The binder covers a patch where an exposed β-strand runs alongside helices and a short loop, on the RNase H type-1 domain-containing protein from Exocentrus adspersus. Hydrophobic side chains lie beside the strand, with charged ones around the rim. The structures and binding outcomes described here are all predictions, and nothing has been measured.

Target sequence: MFPPVSLVCYTDGSRMRNEYSGGRNEYSGGRNEYSGAGIYLENSGVQQSYSLGSYATVFQAEVFAILMVAQREDVKNCTEERIFICSDSQAALRAISSPRTRSMLVQECGDALECLARQKEVGLVWVPGHMGNPGNERADQLARFG

Starting design, a 75-residue minibinder: GEEKVGELKKGDKELKIYRAGDYPVIYLKNNLEVAKEISKRQKLALIIIDEGIYTLRKKNLSEEQIEETKKLFEQ

In the starting design, which is the first lead, binder L46 and I48 pair through their backbones with target V122, L124 and W126. Binder I47 lies among target L93, I96, S97 and L124. A binder loop carrying D22 and Y23 meets the target loop at P99, while binder R57, K58 and K59 reach the target helices.

The first candidate, I48P in the binder's pairing strand, is far less likely to bind, by the model. Isoleucine rests against target V125 and makes backbone hydrogen bonds to L124 and W126, but with proline no reliable complex emerges. Proline has no amide hydrogen to donate and bends the chain, which probably disrupts the pairing.

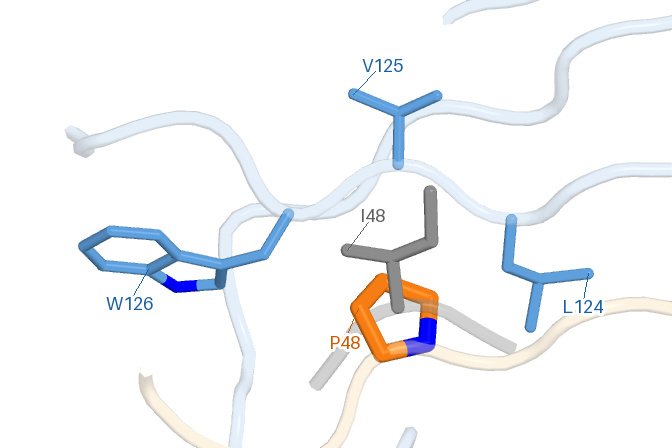
I48P beside target L124, V125 and W126, with the old side chain gray, the new one orange and the target's residues blue. In every panel, a dashed line is a polar contact in that particular model; a bond that most other predictions lack is treated as absent in the text.

L46K, in the same strand, scores below the current lead. Lysine keeps leucine's backbone bonds to target V122 and L124, yet binder D22 and Y23 lose their hydrogen bonds to the target loop. A charge here may disturb how the binder sits, though the local contacts show no cause.

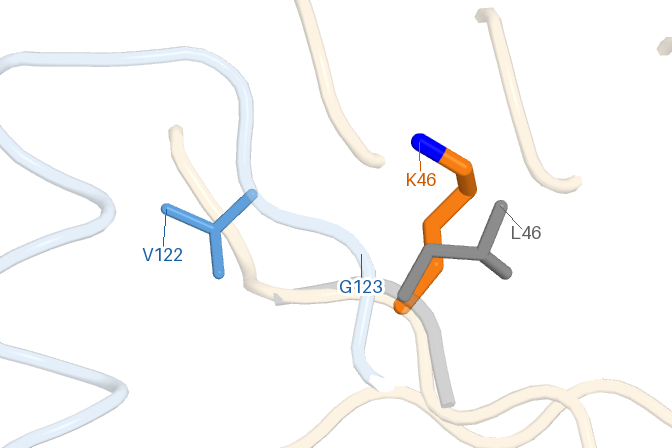
L46K with target V122 and G123.

Just before the strand, the loop substitution L44F is expected to hurt. Leucine and phenylalanine alike only graze target A117 and V122, so the larger ring finds no new surface. The contacts do not account for the decline.

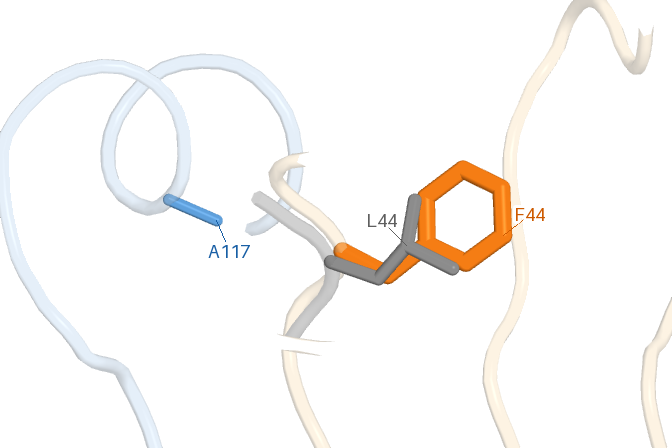
L44F near target A117.

Next door, K43I scores far below the current lead. Lysine lies against target R118, whereas the isoleucine candidate cannot be placed on the target with any certainty. A short, branched, hydrophobic side chain may be a poor fit for this polar rim.

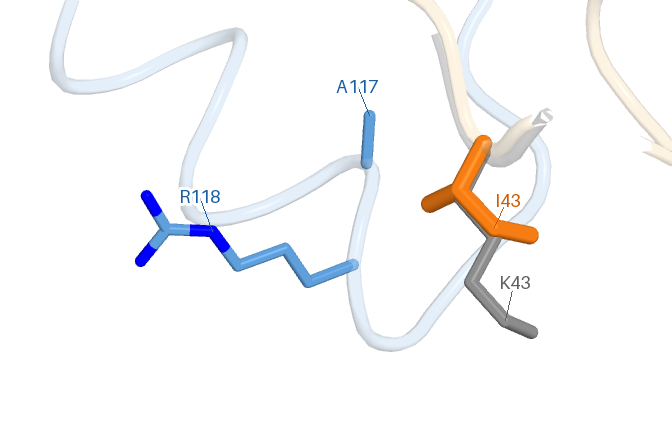
K43I, laid onto the earlier design's pose, near target A117 and R118.

K58R, in the loop after the binder's fifth strand, makes the design less likely to bind, by the model. Lysine rests on target E114, which arginine hardly reaches. Hydrogen bonds from binder I49 to target Q90 and from binder T55 to target S97 also disappear. The charge is unchanged, so side-chain shape is the likelier cause.

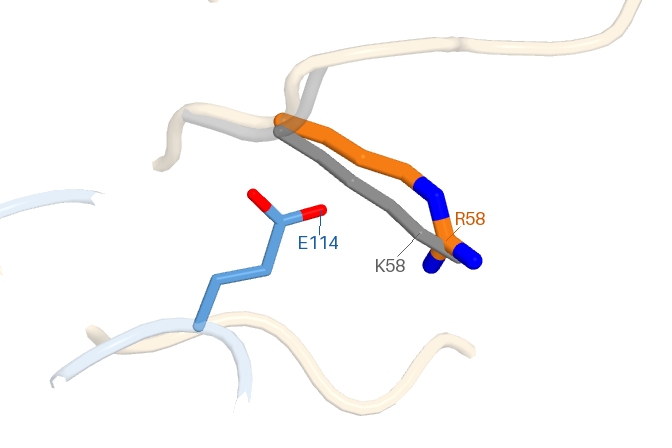
K58R beside target E114.

Near the binder's N-terminus, E2L scores below the current lead. Glutamate only brushes target P99 and R100, while leucine settles on P99. Binder D22 and Y23, however, lose their hydrogen bonds to that loop, suggesting that the new contact competes with them.

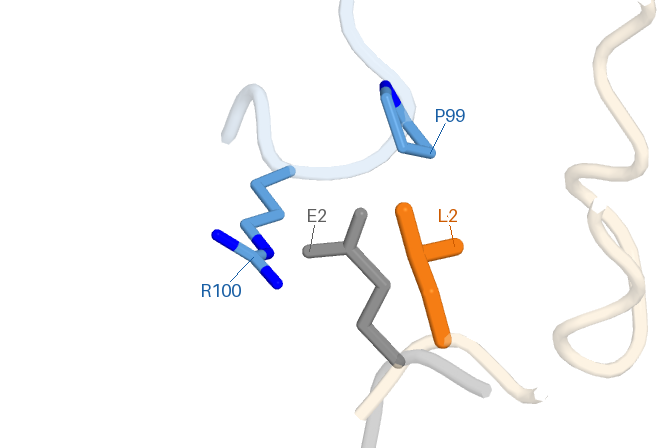
E2L with target P99 and R100.

With I48Q, the design is more likely to bind, by the model. Glutamine keeps the backbone bond to target L124 and leans on W126, giving up isoleucine's backbone bond to W126 and its contact with V125. Binder I49 now reaches target L93, and binder D50 hydrogen-bonds to target Q90. Binder Y23 rests on P99, although it and D22 lose their hydrogen bonds to that loop, so that loss alone need not sink a candidate. Glutamine, unbranched near the backbone, may let this end of the strand settle closer to the neighboring target helix. I48Q is carried forward as the current lead.

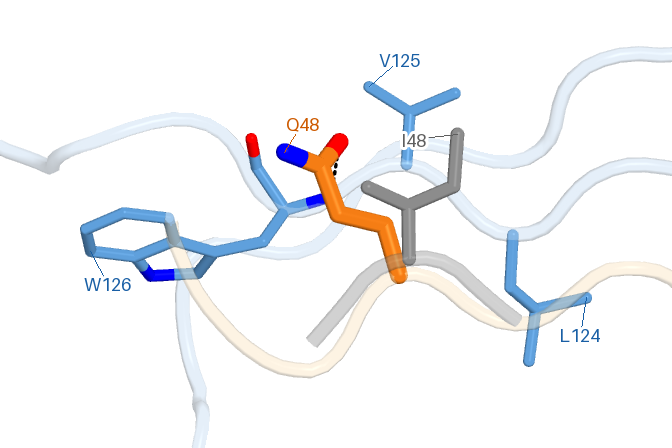
I48Q against target L124, V125 and W126.

A45G, at the entrance to the pairing strand, is expected to hurt badly. Alanine's methyl group touches target V122, and with glycine the prediction finds no dependable binding arrangement. Removing the methyl group and loosening the backbone could both destabilize the start of the pairing.

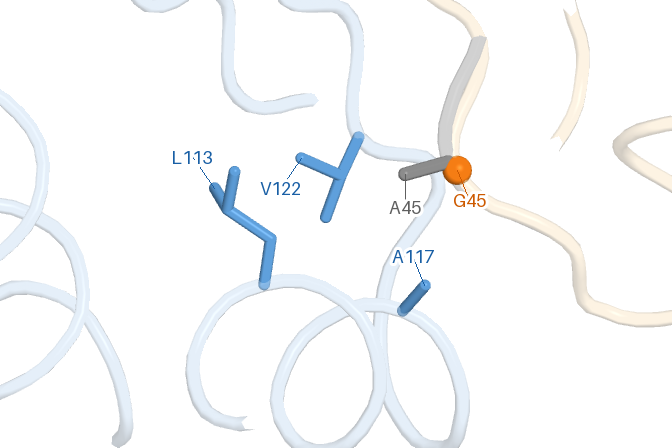
A45G among target L113, A117 and V122.

At the strand's other end, the loop substitution I49M scores far below the current lead. Methionine keeps isoleucine's backbone bond to target Q90 and its contacts with L93 and R94, and extends to S97. Meanwhile binder D50 loses a salt bridge to R94, and binder R57 stops resting on S97. The longer side chain may crowd its neighbors, but these changes only partly explain so large a drop.

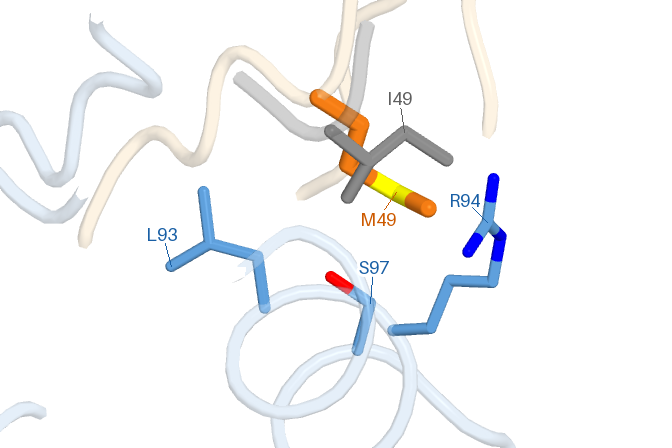
I49M with target L93, R94 and S97.

The candidate carrying I47T, in the middle of the strand, is less likely to bind, by the model. Isoleucine spans target L93, I96, S97 and L124, while threonine reaches only L93 and L124. A smaller, polar side chain probably underfills this largely hydrophobic hollow, and a regained backbone bond between binder Q48 and target W126 does not compensate.

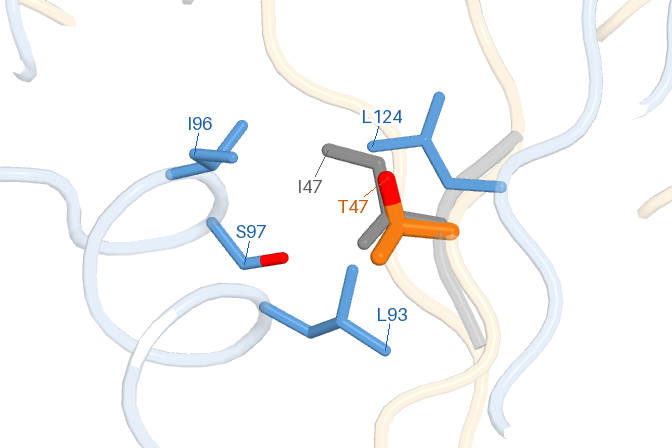
I47T among target L93, I96, S97 and L124.

K43E reverses a charge at the rim and is expected to hurt. Like lysine, glutamate lies against target R118, but no salt bridge appears despite the opposite charges. Elsewhere, binder I47 slips off target S97. Taken with K43I, this suggests that a flexible, polar side chain preserves the arrangement, though the contacts leave the preference for lysine unexplained.

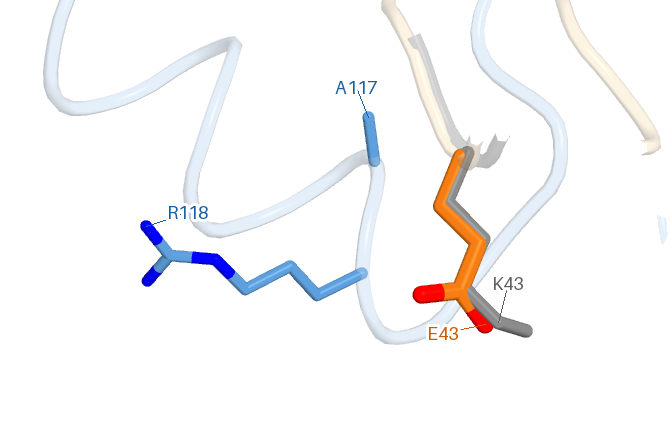
K43E near target A117 and R118.

In the fifth strand, R57E leaves the design far less likely to bind, by the model. Arginine hydrogen-bonds to the backbone of target I96 and lies on S97. Glutamate instead touches G110 and sits close to the negatively charged E114. The binder shifts, with its K40 leaving target E121 and its K43 leaving target R118. The lost hydrogen-bond donor and the charge repulsion probably both contribute.

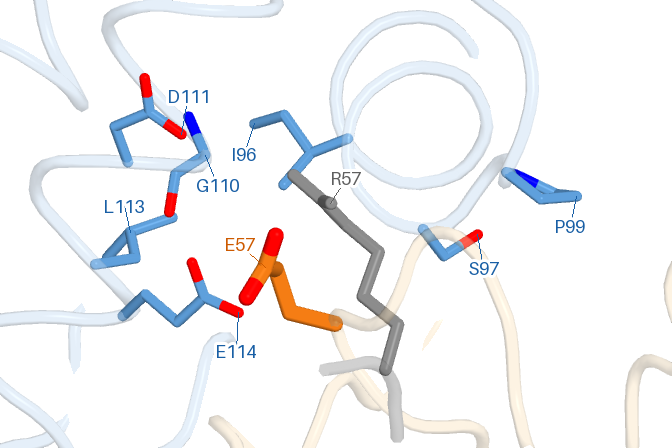
R57E with target I96, S97, P99, G110, D111, L113 and E114.

I49P scores above the current lead. Proline keeps the backbone bond to target Q90 and the contact with L93, while giving up isoleucine's contact with R94. Binder D22 and Y23 recover their backbone bonds to target P99, and Y23 meets Q107, although binder K40 leaves target E121 and binder I47 leaves target S97. Position 49 lies just beyond the paired strand, where a compact, rigid ring may fix the turn without the reach of methionine. The current lead now carries I48Q and I49P.

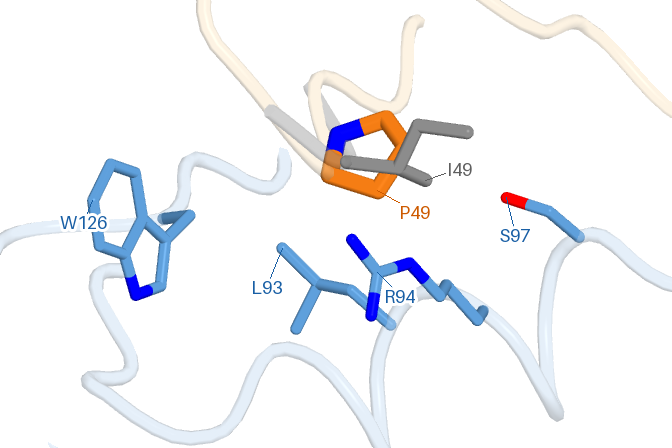
I49P with target L93, R94, S97 and W126.

At the very start of the binder, G1M is expected to hurt. Glycine has no lasting contact with the target, while methionine forms a backbone hydrogen bond to target R100, and binder K40 returns to target E121. These gains offer no explanation for the outcome.

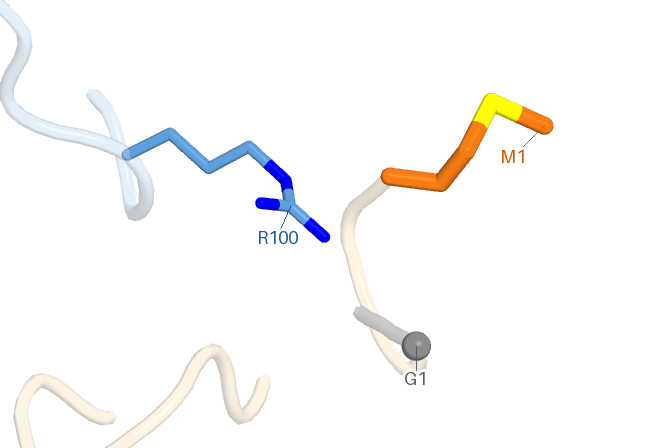
G1M near target R100, with the old binder laid onto the new pose.

The loop substitution Y23I scores below the current lead. Tyrosine bonds to the backbone of target P99, rests on Q107 and hydrogen-bonds to D111. Isoleucine merely skims P99, and binder D22 loses its own backbone bond there. The shorter, nonpolar side chain seems unable to link the target's loop and helix.

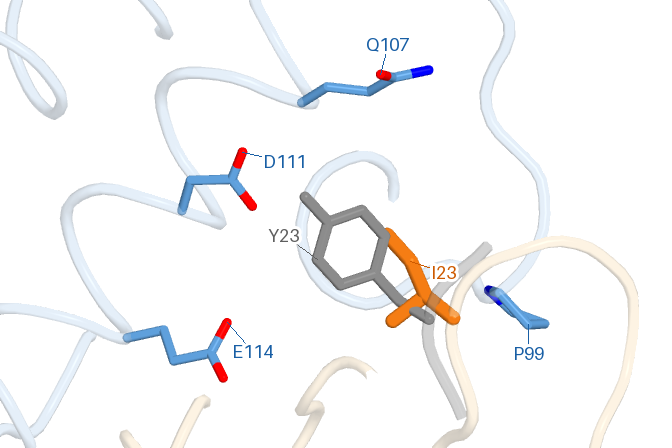
Y23I with target P99, Q107, D111 and E114.

Y23F removes only the tyrosine hydroxyl, and this candidate is less likely to bind, by the model. Phenylalanine lies on target P99, without tyrosine's contacts to Q107 and D111, and neither it nor binder D22 keeps a backbone bond to P99. Together with Y23I, this points to the hydroxyl's bond with D111 as an anchor for the binder loop.

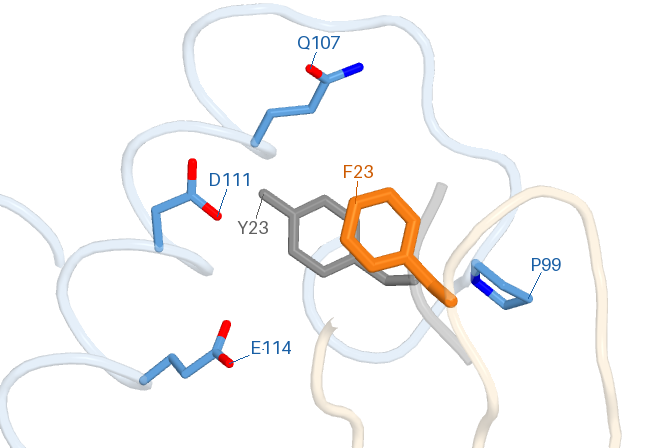
Y23F with target P99, Q107, D111 and E114.

The best design overall carries I48Q and I49P. It scores far above the starting design, and its interface is predicted with confidence. In this complex binder Q48 pairs with both target L124 and W126 and rests on V125, while binder D50 engages target Q90 and R94.

Final design: GEEKVGELKKGDKELKIYRAGDYPVIYLKNNLEVAKEISKRQKLALIQPDEGIYTLRKKNLSEEQIEETKKLFEQ

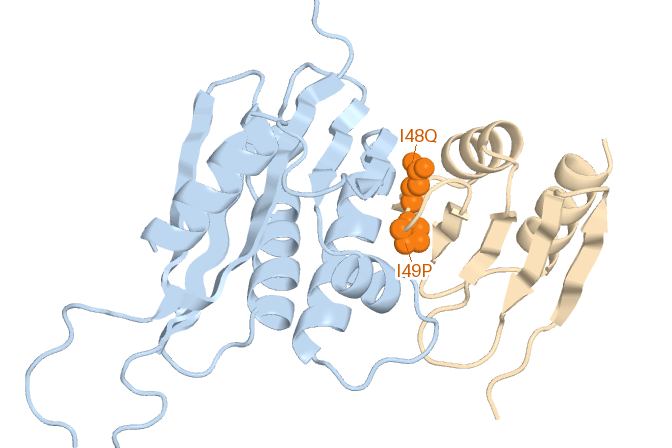
The whole final complex, with the target pale blue, the binder pale orange and the side chains that differ from the start as orange spheres.

For this target, the predictions favor a binder strand that pairs with target V122, L124 and W126. Along that stretch of the binder, they prefer alanine at 45, leucine at 46, a full-sized hydrophobic side chain at 47 to fill the hollow by target L93, I96 and L124, and glutamine at 48. Compact, rigid proline suits position 49, followed by an aspartate facing target Q90 and R94.

Around the strand, they favor binder R57 as a donor to the target's I96 backbone, lysine at 58 beside target E114, lysine at 43 against target R118, and tyrosine at 23 linking target P99 to D111. They disfavor proline within the pairing strand, glycine at its entrance, isoleucine at 43, methionine at 49 and negative charge at 57 above all. Extra hydrophobic bulk at binder positions 1, 2 and 44 is also expected to hurt, even where it adds a contact.